Designing a nanobody against the quinol monooxygenase YgiN

The target was YgiN, a small bacterial quinol monooxygenase. Its site combined a helical stretch, from M59 to A76, with the loop residue D79 and strand residues including A6, V8, E54, V87 and L89. Much of this surface was nonpolar, with charged side chains among the hydrophobic ones.

Target sequence: MVTVVAKVVANKNSIEAVKAELLKLVAPTRKEAGCIEYRLHQDNTDPATFIFYENWESMEHLGQHMESPHFKAYIAAVDGLVADKTVHLMTEL

Starting nanobody: QVQLVESGGGLVQAGGSLRLSCAASRRIDDKYAMAWFRQAPGKEREFVAKINWLVNRTTYGDSVKGRFTISRDKGKNTVYLQMDSLKPEDTAVYYCAAGDFYFAGTGASQYDYWGQGTQVTVSS

Backbone model:
């Protein structure tokens, strides 16, 4: 099992556009093989900050997710609208 | 702070082969995807190929699928582009790039580190 924490910080004038694109990911991703958990959050203090919390059965399933049409569409749609992005791949101890 | 240096460009006849190398100044963390882009005169920079080591995936632009192969030499911090069945339309400056494995797709703006480029010229 691999845990993913992915943070996306929208440009201040793009918050609603980025939010809309991130929301489009949720339902299709939850239907993917190997998706155990896929949840999108918005920071309570900084409305530009969004965090995905994800659990996948394997790195192979995460790789398939990253090749999916909905993931590729998201990456293309938010290009130029995001001020910061980070990702952590983690193993539960 | 990663420096990328391309080599292996040159003049080649149509139908020929060429192998490009991209050397990194230090070991590239597996969390980086490595990519090749190319730019012909008067055109926008075009995605060619990407290798994503952490999830064991390669991706190719439609115009090069089946002719080009991206690979990585573990331990030497070198990425290769094998170019076979070359066509005059493949003439361009080829750039090596590195970006985050998760966020870097086919758009040039998604890559953080770039080499200086190497010229490939394919004559008919």

All structures and outcomes here were computed, and none was measured. Numbering runs sequentially along each chain and follows no antibody scheme.

Initially, the binder's CDR2 residues L54, V55 and R57 lay along the target's helix between M59 and M66. In CDR3, F101, Y102 and F103 covered the target's M66, F71 and neighboring strands, while S109 hydrogen-bonded to its D79. Every substitution below was in the binder, and each variant was made from the running best and compared with it.

The first variant, F103->W and T106->Y in CDR3, ranked better and became the running best. W103 kept the phenylalanine's contacts with the target's K85, T86 and V87 and also reached A6, V8, Y74 and I75, suggesting room for a larger ring. Y106 hydrogen-bonded to the target's E67 and K72, where threonine had made no lasting contact. Either substitution could have helped.

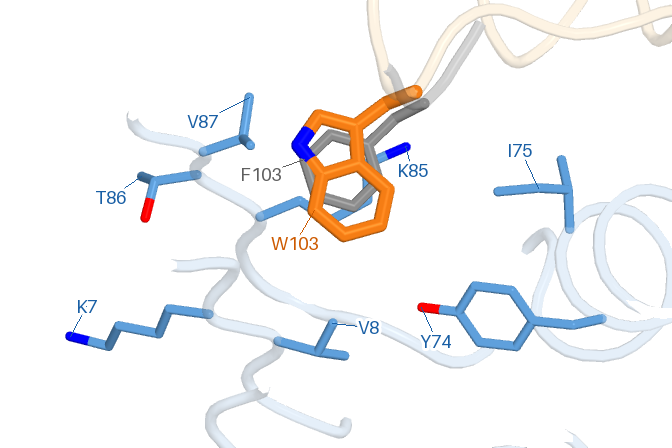
F103->W beside the target's V8, Y74, I75 and V87, with the old side chain gray, the new one orange and target residues blue. Here and below, any dashes link polar atoms that lie close in one sampled model; the description keeps to bonds found in a majority of the models.

With T59->A, F101->S and W103->M, the design ranked far worse, and the model could not place it reliably. Alanine could not keep T59's hydrogen bond to the target's E67, and both aromatic rings were taken from hydrophobic surface, so the losses may have compounded.

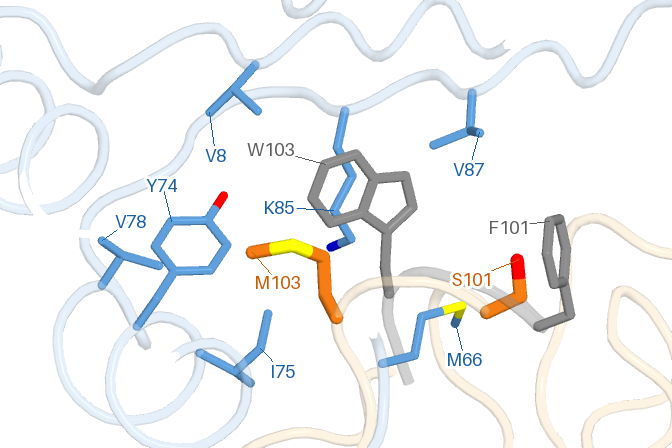
W103->M and F101->S near the target's V8, M66, Y74 and V87.

Combining L54->F with Y106->T made binding far less likely, by the model, and left the pose uncertain. In CDR2, L54 had rested against the target's L89, where a rigid ring might fit poorly. Threonine was probably too short to keep Y106's hydrogen bonds.

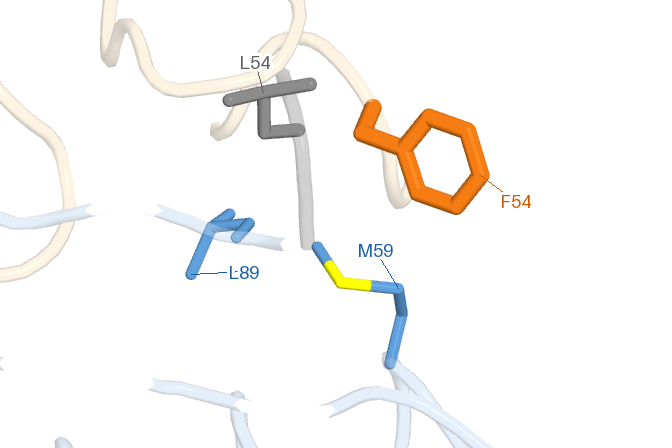
L54->F beside the target's M59 and L89.

L54->A with D100->S also ranked far worse, without a dependable pose. Alanine offered less nonpolar surface to the target's L89. D100 had only grazed the target's V87, though it may have helped shape CDR3.

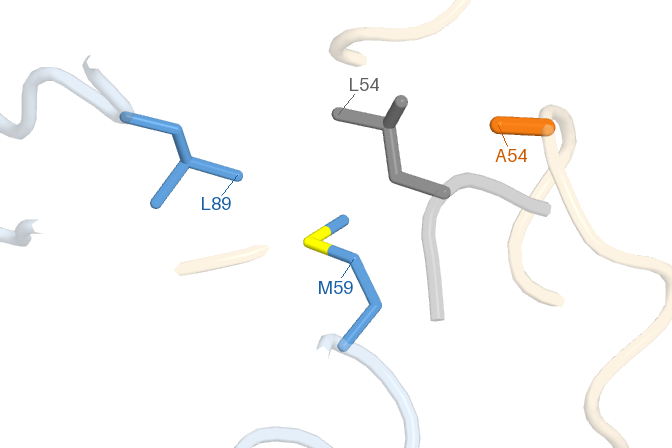
L54->A near the target's M59 and L89, with the variant laid onto the earlier design's pose.

The pairing of K31->R in CDR1 with G107->L in CDR3 ranked better and was carried forward. Neither residue at 31 made steady contact in this comparison. L107, however, reached the target's A76 and D79, which glycine had not, making added packing the more visible explanation.

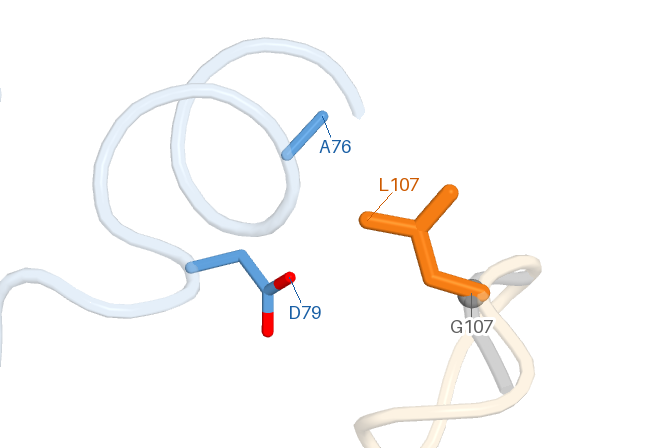
G107->L beside the target's A76 and D79.

Y102->R and Y106->N gave a design that ranked far worse. R102 replaced the tyrosine's hydrogen bond to the target's E54 with a salt bridge, but lost contact with A6 and put a charge beside the nonpolar M66, F71 and V87. Burying that charge may have cost more than the bridge returned. N106 also lost its hold on the target's E67 and K72.

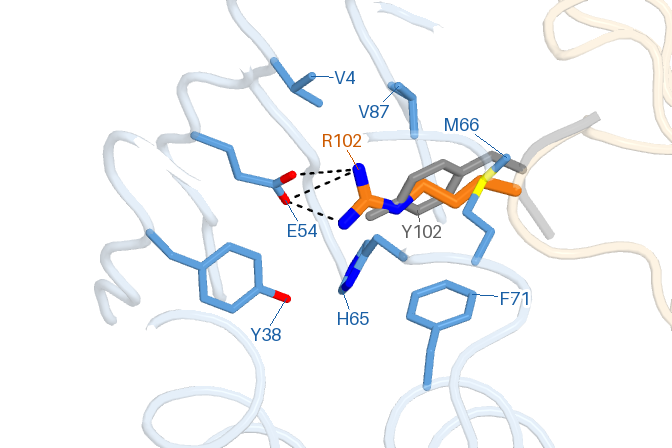
Y102->R among the target's E54, M66, F71 and V87.

After R57->T and Y106->L, the design was more likely to bind, by the model, and became the running best. The compact T57 stayed against the target's G63 and exchanged Q64 for E67. L106 only brushed the target's K72, so the tyrosine's hydrogen bonds were evidently dispensable here. The binder's K50 also lost a salt bridge to E67, and the contacts did not readily explain the gain.

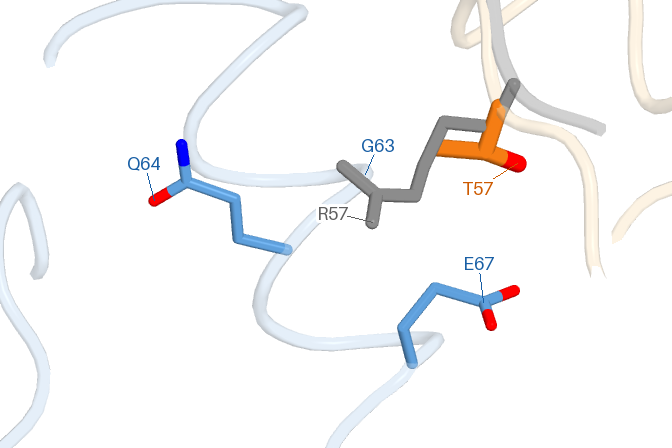
R57->T beside the target's G63, Q64 and E67.

The variant with F101->L and Y102->W ranked far worse. L101 kept the target's M66 but lost V87 and L89. W102 gained the target's L62 and L89 while leaving A6, and the binder's V55 and T57 lost helix contacts. Moving bulk from 101 to 102 may have disturbed the fit of both loops.

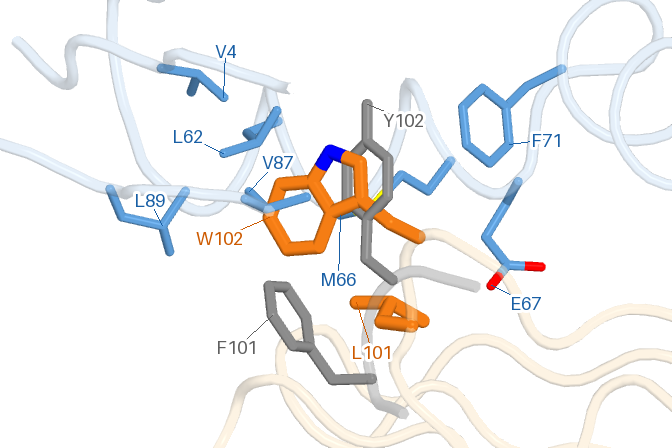
Y102->W and F101->L near the target's L62, M66, F71, V87 and L89.

V55->F together with L107->M ranked worse. F55 touched the same target residues as valine, M59, L62, G63 and M66, and M107 still met A76 and D79. The binder's T57 and T59 lost some packing against the helix, perhaps because the ring crowded CDR2.

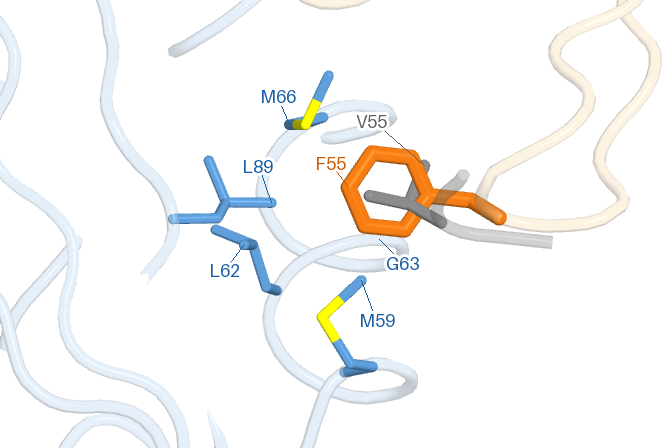
V55->F against the target's M59, L62, G63 and M66.

By the model, N56->R with Q110->D was less likely to bind. R56 formed a new salt bridge with the target's E60. But Q110 had hydrogen-bonded to the backbone of the target's I75, and aspartate gave that up while placing a negative charge near D79. Repulsion plausibly outweighed the new bridge.

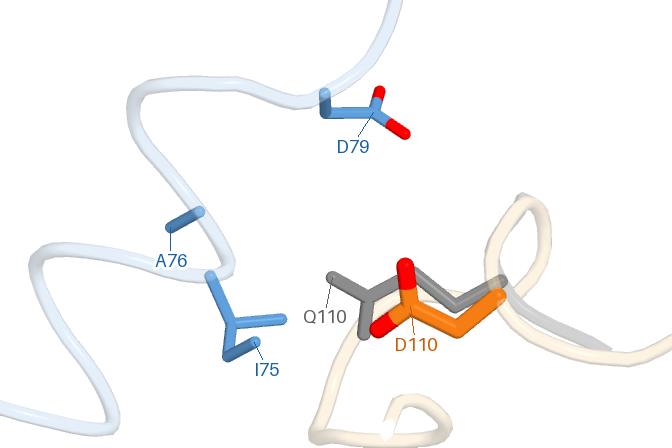
Q110->D near the target's I75, A76 and D79.

Next came L106->Y and A108->P, which ranked worse. Tyrosine regained its hydrogen bond to the target's E67 and its packing against K72, while position 108 made no steady contact before or after. Proline may have strained the loop, or leucine may have suited this background better.

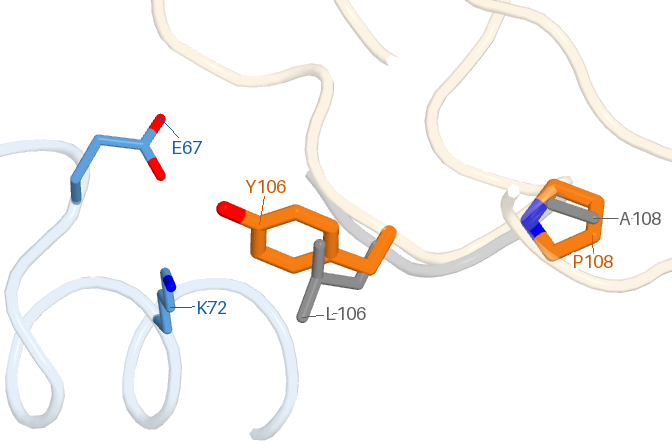
L106->Y and A108->P near the target's E67 and K72.

R31->S with Q110->Y ranked far worse and yielded no trustworthy pose. In the running best, R31 now hydrogen-bonded to the backbone of the target's V87, as Q110 did to that of I75. Serine was probably too short for the former bond, and tyrosine perhaps too bulky for the latter.

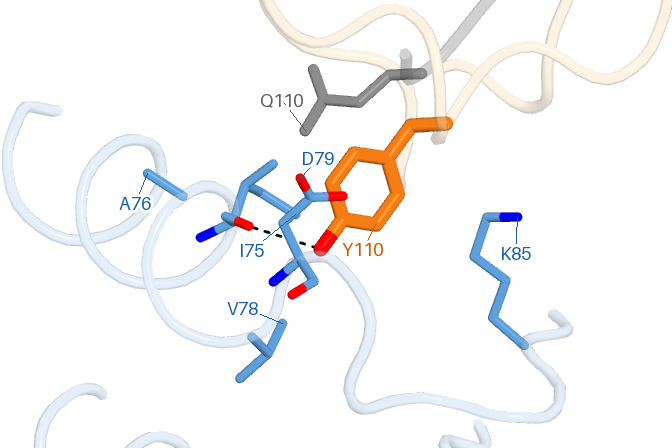
Q110->Y near the target's I75, A76, D79 and K85.

Introducing T59->R and W103->D left the design far less likely to bind, by the model, with its placement unresolved. Aspartate put a small charged group where tryptophan had covered the target's V8, Y74 and I75, a likely penalty. Arginine could in principle have paired with the target's E67, as threonine's hydroxyl had, but no such rescue was evident.

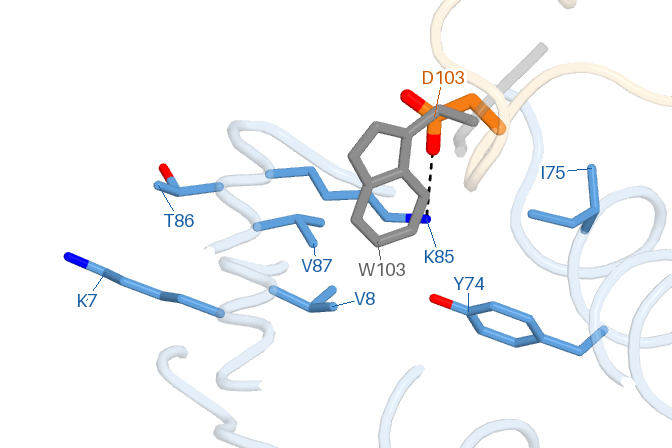
W103->D beside the target's V8, Y74, I75 and K85.

The substitutions V55->I, T59->V and L107->I ranked far worse, although each looked conservative. I55 lost the target's L62 and G63, and I107 lost D79. V59, shaped like threonine but lacking its hydroxyl, could not hydrogen-bond to the target's E67. Exact shape and polarity appeared to matter at one or more of these positions.

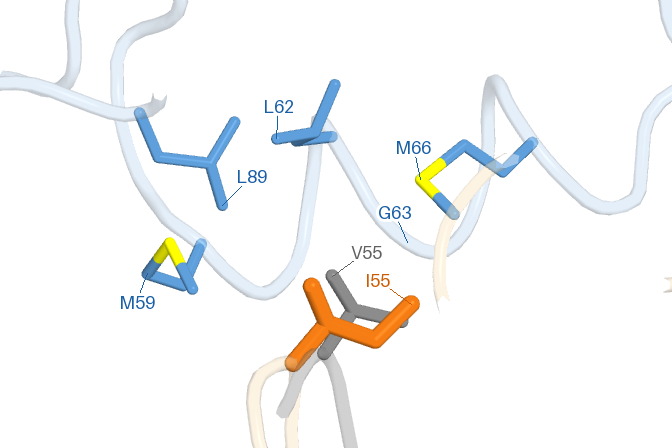
V55->I beside the target's M59, L62, G63 and M66.

A variant carrying L54->D and F101->W ranked far worse, and the model found no convincing arrangement. Aspartate brought charge to a position that had touched the target's nonpolar L89. Tryptophan enlarged the ring that had covered the target's M66, V87 and L89, and this variant alone could not separate their effects.

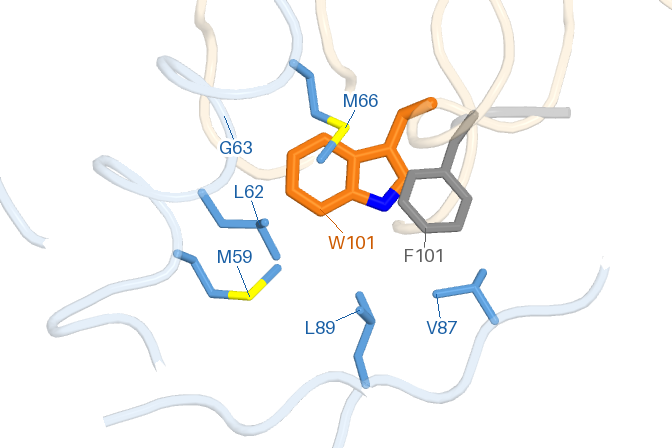
F101->W near the target's L62, M66, V87 and L89.

F101->W, G105->S and Q110->N together ranked better and were kept. W101 retained the phenylalanine's contacts and added the target's L62. S105 gained contact with the target's I75, while N110 lost the backbone hydrogen bond there and only skimmed the surface. None could be credited alone, but tryptophan was clearly tolerated at 101, pointing to L54->D as the likelier cause of the preceding result.

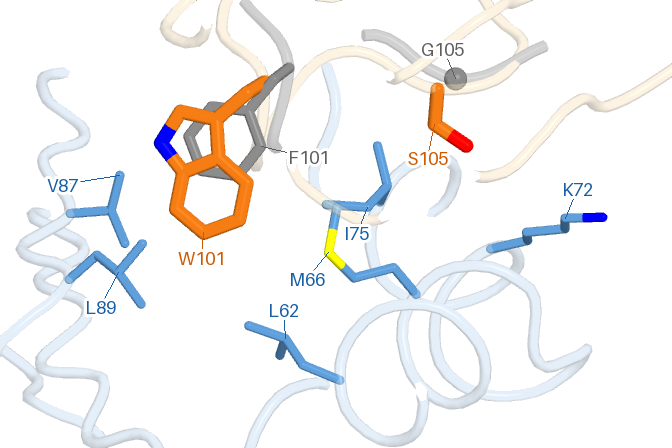
F101->W and G105->S near the target's L62, M66, I75, V87 and L89.

This last variant was the overall best and ranked far better than the start, with a confidently predicted interface. It carried K31->R, R57->T, F101->W, F103->W, G105->S, T106->L, G107->L and Q110->N.

Final nanobody: QVQLVESGGGLVQAGGSLRLSCAASRRIDDRYAMAWFRQAPGKEREFVAKINWLVNTTTYGDSVKGRFTISRDKGKNTVYLQMDSLKPEDTAVYYCAAGDWYWASLLASNYDYWGQGTQVTVSS

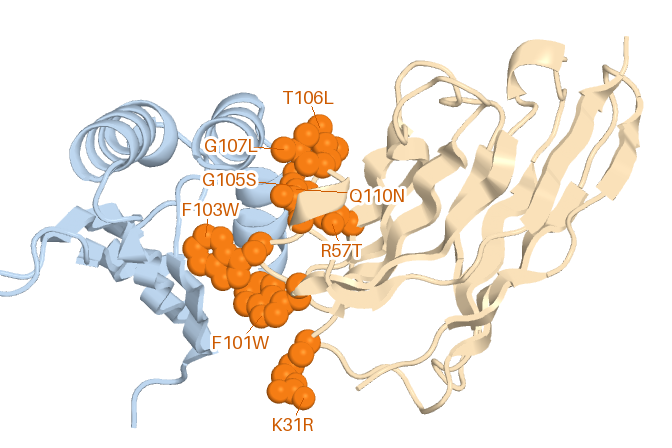
The final complex, with the target pale blue, the binder pale orange and side chains that differ from the start as orange spheres.

Since substitutions were always made in groups, the preferences at single positions remain inferences. The predictions favored an aromatic core in the binder's CDR3: W101 over the target's L62, M66, V87 and L89, Y102 beside F71 with its hydroxyl toward E54, and W103 reaching V8, Y74 and I75. In CDR2 they favored the aliphatic L54 and V55 against the target's M59 to M66 stretch and L89, with the small polar T57 and T59 and the positive K50 around its E67. At the edge, they favored the binder's S105 by the target's I75, L107 by A76 and S109 hydrogen-bonding to D79.

The predictions disfavored variants that shrank the aromatic core, put charge at binder positions 54, 102 or 103, altered the size of L54 or V55, removed T59's hydroxyl, or set an acid near the target's D79. Close nonpolar fit appeared to be the better guide, since extra salt bridges and hydrogen bonds did not reliably raise the ranking.